Designing a minibinder for an SD-repeat protein B domain

Our starting design is a helical minibinder of 90 residues that lies across the strands and loops of its target, an SD-repeat containing protein B domain-containing protein from the FCB group. Every structure and outcome here comes from computation, not experiment.

The target: MNSGPSFGGTASIDGGVSVDASPWPGLAGWCVELSGPVSATAVTDASGAYLFFGLPAGTYTVCETVQPGWHQTFPTSGPTCATGFGWTTTLLEGRGNSYIDFWNLTP

The starting binder: GLSEEDLRLITPVATYAEQALDELEENGASDSSEVVARVRESLGEERWERLKARVVEEAKKGDPLAEAILAFFESGEADFAEVRRRLEAR

Predicted starting complex, target first:
């Protein structure tokens, strides 16, 4: 488990990495990278979920690392990550920004 | 009502839109139509059109969540507290 450090604040970010097809099964073992006032990395759990907590307020970029043999299908725009697009999200103290999600397909 | 697939498509879009609106209000708010454009761009045109059609259909049936989402799509006005509450109750 690599959810990153939890210091300096009271805000959080969470979401999931999943297959882009109903019922959106989670993709375990995928890396999600956070950058902004602090930087951190998380690895998705068995359900494809990730969490960063204890974050200071500020504007963050969230990226996934798309694994070999997959391609990202959502988001289709936003900040450019090393593999695909990501999210820009602004945290206020004590707020949790949820459902910062990534969808992927494989042939 | 809106299906699980519809809600899956709406959830990250609604969260992104609400976050963007908070940002605009805090910074002296620009045009709310920009937020709608960001949501559309993030989702992609095909999924945007499908979602919008589903939302319109369910709003005609009186679904309060669909009505709130439709108001957001058409005017940039929305009660995202209702959207969030329904999503959290799932």
């Amino acid at each position: 488990m690599n959810s990153g450090p939890s210091f300096g604040g009271t805000a959080s970010i969470d979401g999931g990495v999943s297959v882009d097809a109903s019922p959106w099964p989670g993709l375990a073992g995928w890396c999600v990278e956070l950058s902004g006032p602090v930087s951190a990395t998380a690895v998705t759990d068995a359900s494809g979920a990730y969490l960063f907590f204890g974050l200071p307020a500020g504007t963050y970029t969230v990226c996934e690392t798309v694994q070999p043999g997959w391609h990202q299908t959502f988001p289709t725009s936003g900040p450019t990550c090393a593999t695909g697009f990501g999210w820009t999200t602004t945290l206020l103290e004590g707020r949790g920004n949820s459902y910062i999600d990534f969808w992927n397909l494989t042939p | 009502g809106l299906s699980e697939e519809d809600l899956r498509l709406i959830t990250p879009v609604a969260t992104y839109a609400e976050q963007a609106l908070d940002e605009l209000e805090e910074n002296g708010a620009s045009d709310s139509s920009e937020v709608v454009a960001r949501v559309r761009e993030s989702l992609g045109e095909e999924r945007w059109e499908r979602l919008k059609a589903r939302v319109v259909e369910e709003a005609k049936k009186g679904d309060p969540l669909a009505e709130a989402i439709l108001a957001f799509f058409e005017s940039g006005e929305a009660d995202f507290a209702e959207v969030r509450r329904r999503l959290e109750a799932r």

The binder's first helix runs past the target's aromatic Trp24, Trp103, Phe74, Tyr99 and Trp87. The end of helix 2 hydrogen-bonds to the target loop at Thr76 and Ser77, and helix 3 makes a salt bridge to target Asp20. Mutations are always in the binder, and the residues they touch belong to the target.

Gln19, in helix 1, rests against Thr89 and hydrogen-bonds to Asn97. Would Gln19Ala be a gain or a loss for binding? A predicted loss, and the variant cannot be placed reliably. Alanine is probably too short to reach these partners, so the start remains our working design.

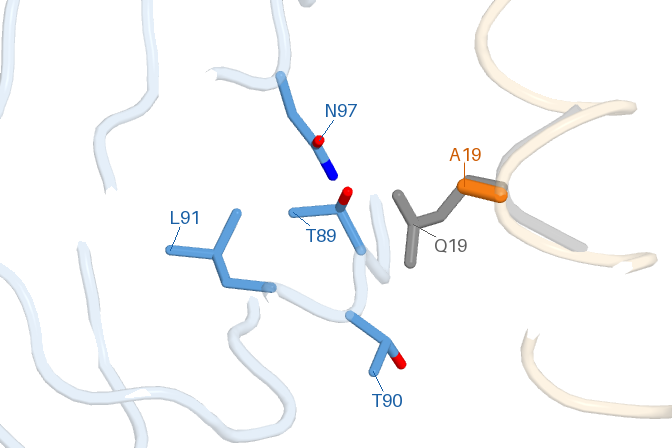
Gln19Ala overlaid on the earlier pose, with the old side chain gray, the new one orange, and target residues including Thr89 and Asn97 blue. Only one of the repeated predictions is pictured each time, with dashes for its possible hydrogen bonds; some don't hold up in repeat predictions, and the text doesn't count them.

Also in helix 1, Pro12 sits against Phe74 and Trp103, while Glu26 grazes Leu92. Can Pro12Ala with Glu26Arg out-bind the working design? Yes, by a large predicted margin, and both are carried forward. Ala12 keeps both aromatic partners and Arg26 meets Thr90. Binder Thr15 and Gln19 now reach Trp87, though Gln19 loses its bond to Asn97. Removing proline may let the helix settle better, but either mutation could be responsible.

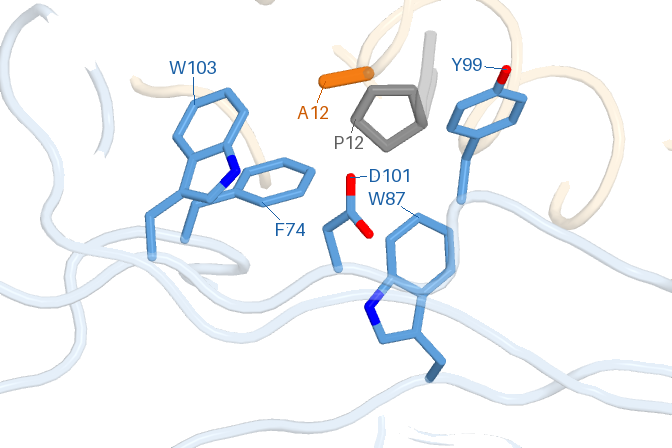
Pro12Ala beside target Phe74, Trp87 and Trp103.

Arg8 hydrogen-bonds to Ser18 and lies against Trp24 and Trp103; Leu43, in helix 2, also touches Trp103. Would Arg8Leu with Leu43Phe bind any differently? Yes, more weakly, the prediction says. Leu8 keeps both tryptophans and Phe43 touches Phe74 and Trp103, but the Ser18 bond disappears. Perhaps extra hydrophobic surface cannot replace arginine's polar tip.

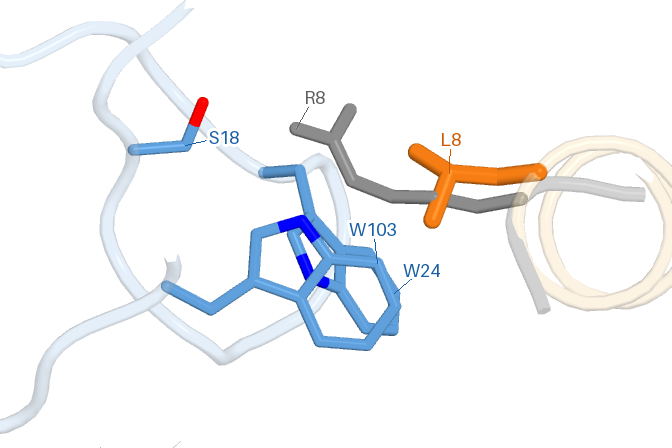
Arg8Leu beside target Ser18, Trp24 and Trp103.

Tyr16 leans on Phe74 and Trp87, while Asp22, further along helix 1, has no lasting partner. Is Tyr16Lys with Asp22Asn worth making? Probably, yes: a gain is predicted, and both join the working design. Lys16 touches the same rings, Asn22 stays free, and binder Arg47 replaces Leu43 against Trp103. Lysine's flexible, positive chain may suit the aromatic faces, though its effect is not isolated.

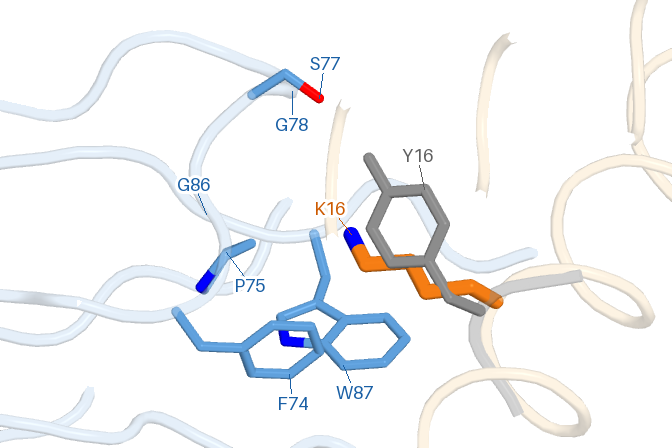
Tyr16Lys beside target Phe74 and Trp87.

Glu41, in helix 2, touches Ser77 and bonds to Thr76 through its own backbone. Is Glu41Arg a gain or a loss? A large predicted loss, leaving no dependable placement. A long, positive side chain may be poorly tolerated beside this loop.

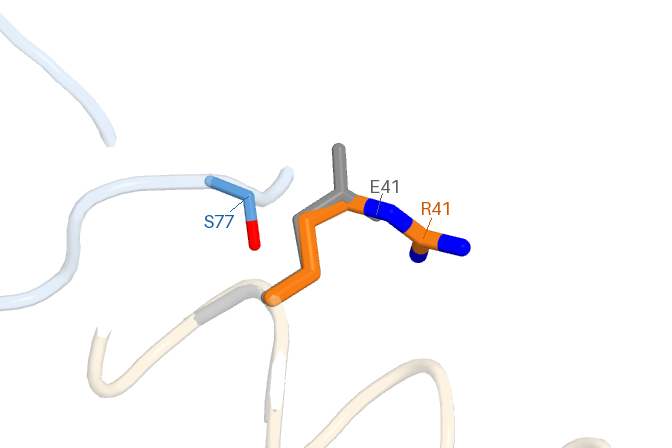
Glu41Arg overlaid on the earlier pose, near target Ser77.

Lys16 lies against Phe74 and Trp87, and Glu23 just brushes Thr88. Can Lys16Ile with Glu23Lys beat the working design? No, it is predicted to fall short. Ile16 retains both rings, and Lys23 finds no regular partner. Isoleucine's branching or the charge reversal could be the cost; the contacts do not say.

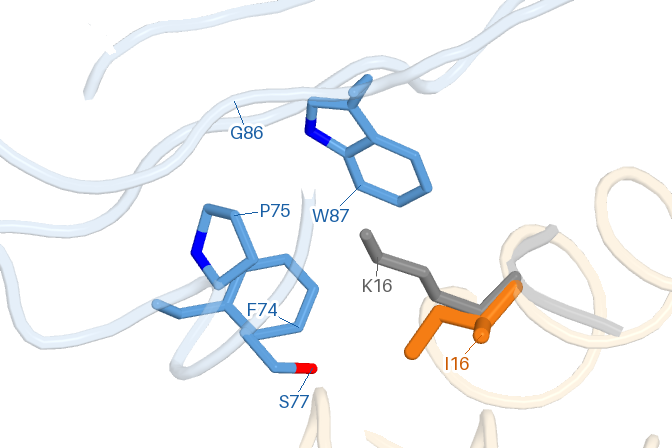
Lys16Ile beside target Phe74 and Trp87.

Glu4, early in helix 1, touches Trp24, while Glu41 meets Thr76 and Ser77. Would Glu4Ala with Glu41Ser change binding? No, essentially no difference is predicted, and neither is kept. Ala4 lets go of Trp24, while Ser41 keeps the Thr76 bond and adds bonds to Ser77. Either the effects cancel or neither glutamate matters much.

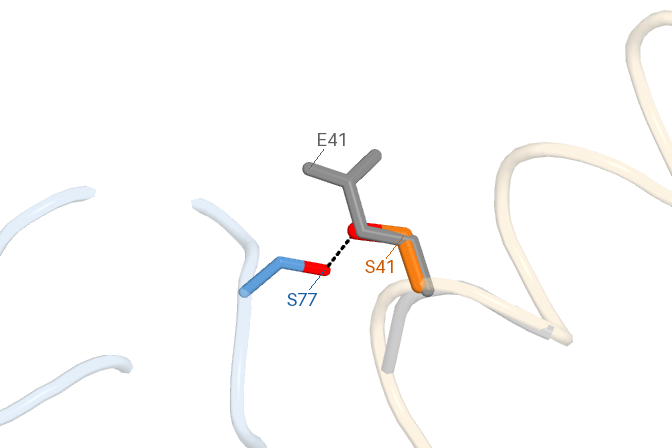
Glu41Ser beside target Ser77.

Ala12 nestles against Phe74 and Trp103; Arg47, in helix 3, pairs with Asp20 and touches Trp103. Is Ala12Ser with Arg47Glu worthwhile? Probably not: predicted binding falls steeply, and the binder's position becomes uncertain. Glutamate plausibly repels Asp20, and serine's hydroxyl may sit poorly among the rings.

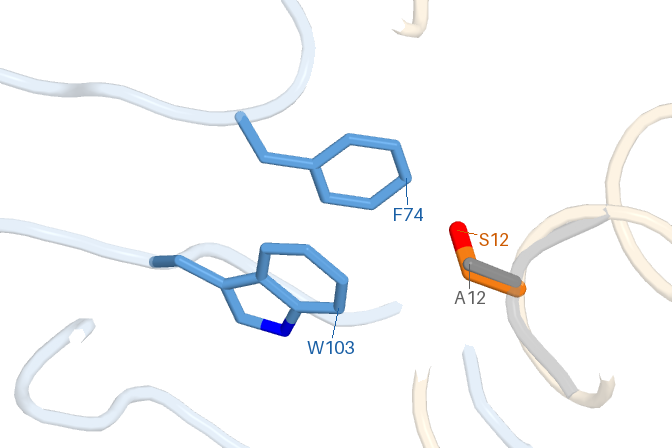
Ala12Ser overlaid on the earlier pose, near target Phe74 and Trp103.

Glu5 touches Trp24, and the backbone of Ser42, in helix 2, bonds to Thr76 and Ser77. Would Glu5Ser with Ser42Thr bring a gain or a loss? A large computed loss, with no trustworthy arrangement. Threonine's branch might crowd the loop, or the shorter serine might miss Trp24.

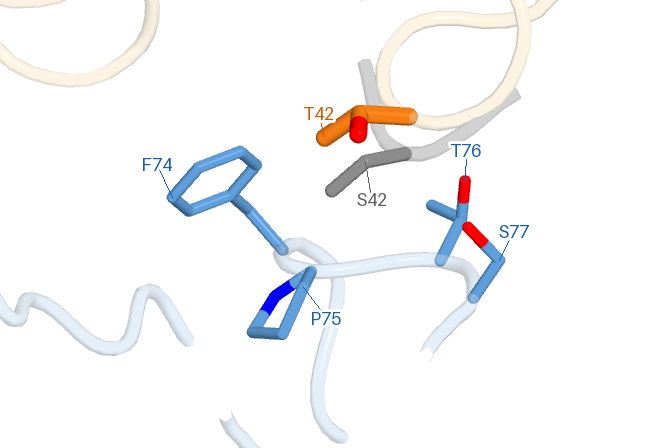
Ser42Thr overlaid on the earlier pose, near target Thr76 and Ser77.

Gln19 now touches Trp87 and hydrogen-bonds to Thr89, while Ser42 holds the Thr76 loop. Can Gln19Ala with Ser42Glu out-bind the working design? No, it falls far short in the prediction and has no clear placement. Gln19Ala was unfavorable alone, which makes it a likely contributor.

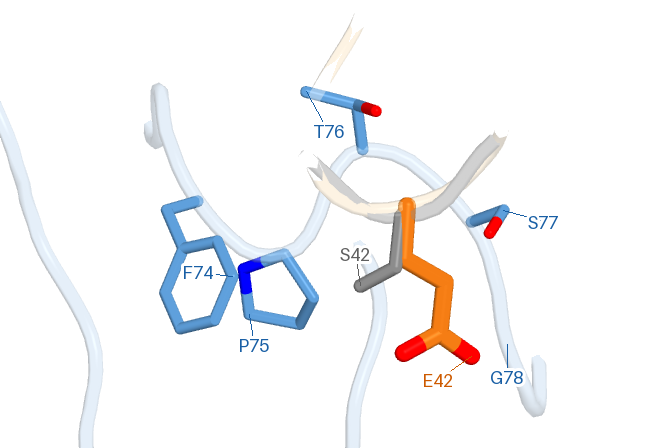
Ser42Glu overlaid on the earlier pose, near target Thr76 and Ser77.

Return to Glu4 on Trp24 and Ala12 on Phe74 and Trp103. Would Glu4Phe with Ala12Phe alter binding? Yes, it is modelled as far weaker, with no reliable fit. A ring may be too big for alanine's space, although this trial cannot separate the two mutations.

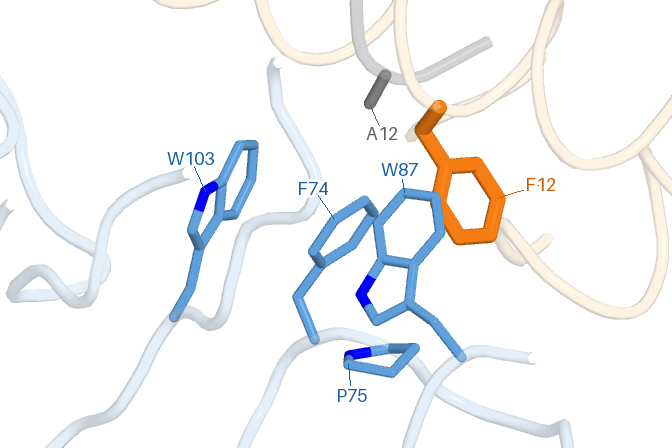
Ala12Phe beside target Phe74, Trp87 and Trp103.

Arg47 bridges to Asp20 and lies along Trp103. Is Arg47Ile alone worth it? Probably not; a large drop is predicted, and the complex is poorly defined. Isoleucine cannot form a salt bridge, suggesting that arginine's charge and reach matter here.

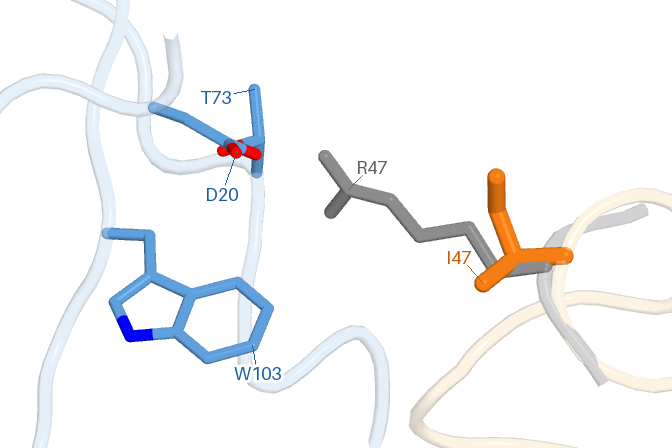
Arg47Ile overlaid on the earlier pose, near target Asp20 and Trp103.

Arg84, in helix 5, touches Tyr99, and Ala12 meets Phe74 and Trp103. Is Ala12Gly with Arg84Lys a gain or a loss? A heavy predicted loss, without a convincing placement. Glycine removes the contacting methyl and may loosen the helix, though lysine could share the blame.

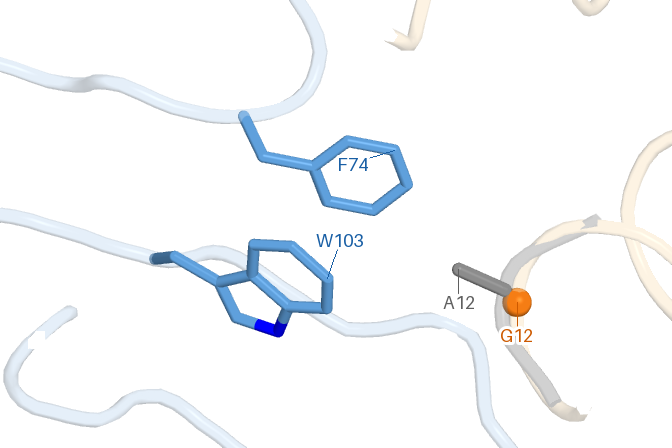
Ala12Gly overlaid on the earlier pose, near target Phe74 and Trp103.

With Ala12 against those same rings and Gln19 against Trp87 and Thr89, can Ala12Arg with Gln19Glu do better? No, predicted binding is far weaker and the geometry uncertain. Arginine may crowd the rings, while glutamate puts a charge where a neutral amide sat.

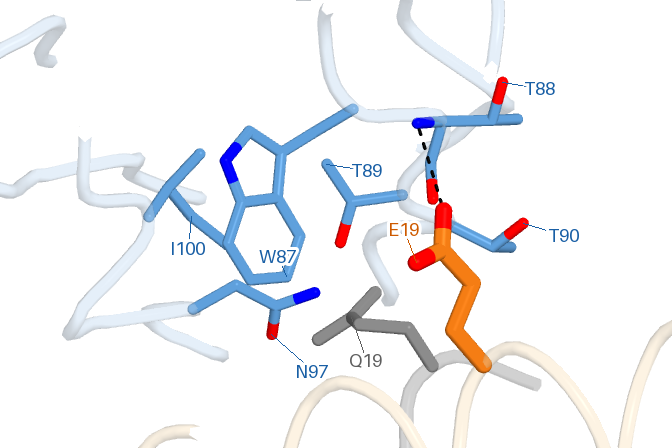
Gln19Glu beside target Trp87, Thr89 and Asn97.

Lys16 contacts Phe74 and Trp87, and Ser42 grips Thr76 and Ser77 with its backbone. Would Lys16Arg with Ser42Glu bind differently? Essentially no, by the prediction, so the working design stands. Arg16 keeps the rings, reaches Pro75 and bonds to Ser77; Glu42 bonds to the loop through its side chain. Among other shifts, binder Glu41 loses its Thr76 bond and Leu43 leaves Phe74, so gains and losses may balance.

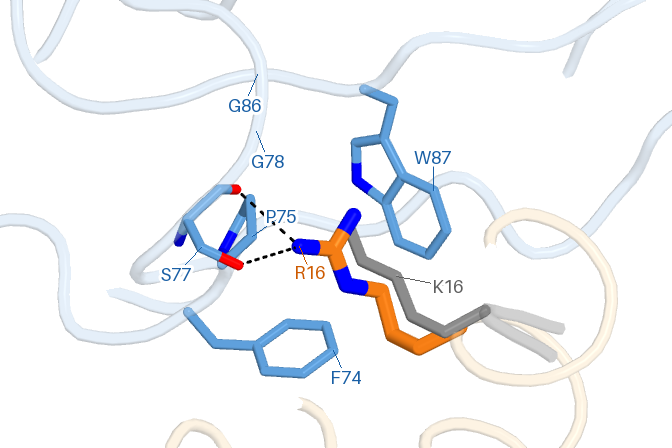
Lys16Arg beside target Phe74, Pro75, Ser77 and Trp87.

Glu5 rests on Trp24, and Lys16 on Phe74 and Trp87. Is Glu5Asp with Lys16Met worth making? Not for binding: no change is expected, and neither is adopted. The contacts persist, and Asp5 adds a hydrogen bond to Trp24. Methionine's showing hints that a long, flexible chain matters more than charge at position 16.

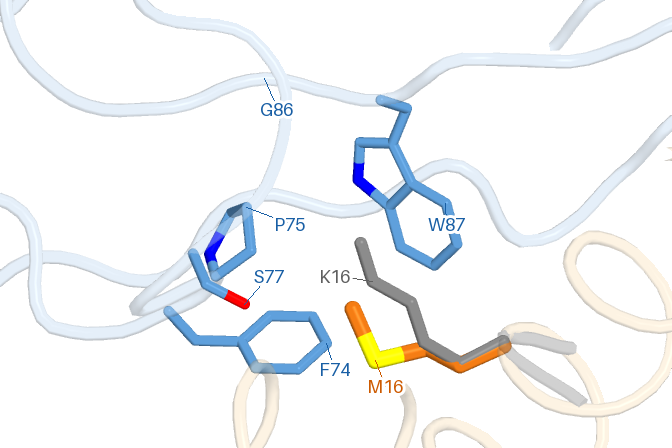
Lys16Met beside target Phe74 and Trp87.

Arg8, against Trp24 and Trp103, is here also modelled in a salt bridge with Asp20. Would Arg8Gln be a gain or a loss? A predicted loss. Gln8 keeps both tryptophans but lacks the bridge, so the positive charge probably helps.

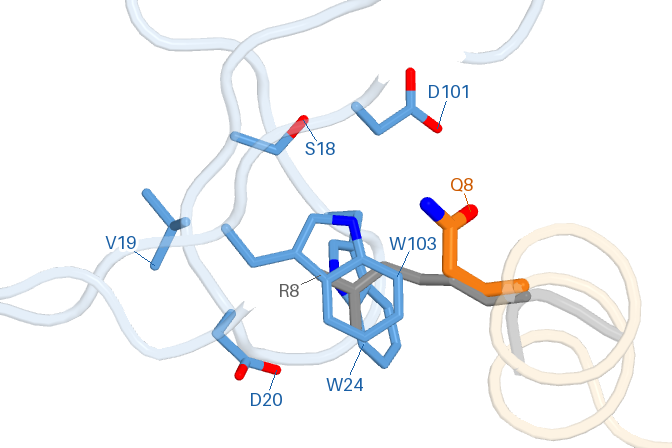
Arg8Gln beside target Asp20, Trp24 and Trp103.

Thr11, in helix 1, touches Tyr99. Can Thr11Arg out-bind the working design? Yes, it is predicted to, and we keep it. Arg11 stays on Tyr99, while binder Gln19 regains its Asn97 bond and reaches Ile100. Attraction between arginine's charge and the tyrosine ring may contribute.

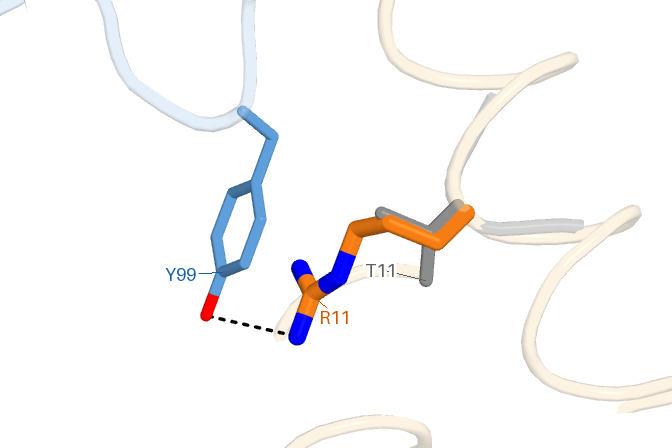
Thr11Arg beside target Tyr99.

Arg8 lies against Trp24 and Trp103, and Glu41 meets Thr76 and Ser77. Would Arg8Trp with Glu41Lys make any difference? Yes, computed binding is far weaker, with no settled placement. Both echo earlier setbacks, removing a positive charge at 8 and adding one at 41, so either may be responsible.

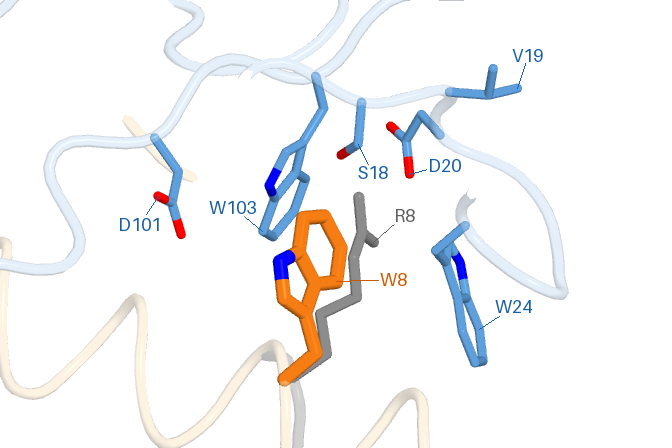
Arg8Trp overlaid on the earlier pose, near target Asp20, Trp24 and Trp103.

The best design overall carries Thr11Arg, Pro12Ala, Tyr16Lys, Asp22Asn and Glu26Arg. It is predicted to bind far better than the start, and its interface is modelled with confidence.

Its sequence: GLSEEDLRLIRAVATKAEQALNELERNGASDSSEVVARVRESLGEERWERLKARVVEEAKKGDPLAEAILAFFESGEADFAEVRRRLEAR

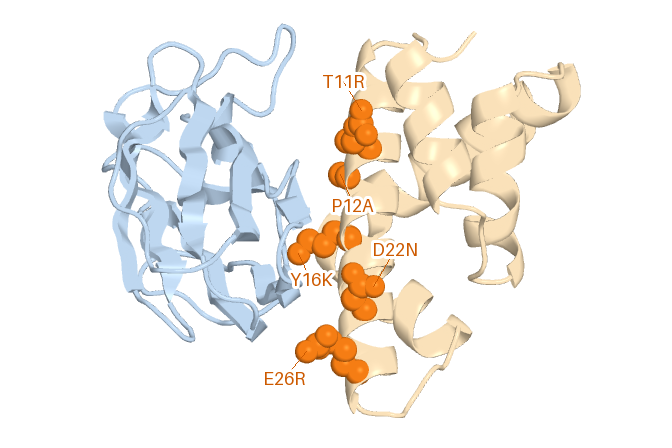
The final complex, with the target pale blue, the binder pale orange, and side chains that differ from the start as orange spheres.

What, then, does this target want? The predictions favor a helix laid along its aromatic residues, with small alanine at binder position 12 against Phe74 and Trp103. Around it they favor long side chains: arginine at 8 by Trp24 and Trp103, arginine at 11 on Tyr99, and lysine or a similarly flexible residue at 16 by Trp87. Polar anchors complete the interface, with glutamine at 19 for Thr89 and Asn97, arginine at 47 for Asp20, and the backbone of 41 and 42 against the Thr76 loop.

The predictions argue against replacing binder Arg8, Gln19 or Arg47, and against positive charge at 41. Departures from alanine at 12 and isoleucine at 16 also look unfavorable, although that evidence comes only from paired mutations.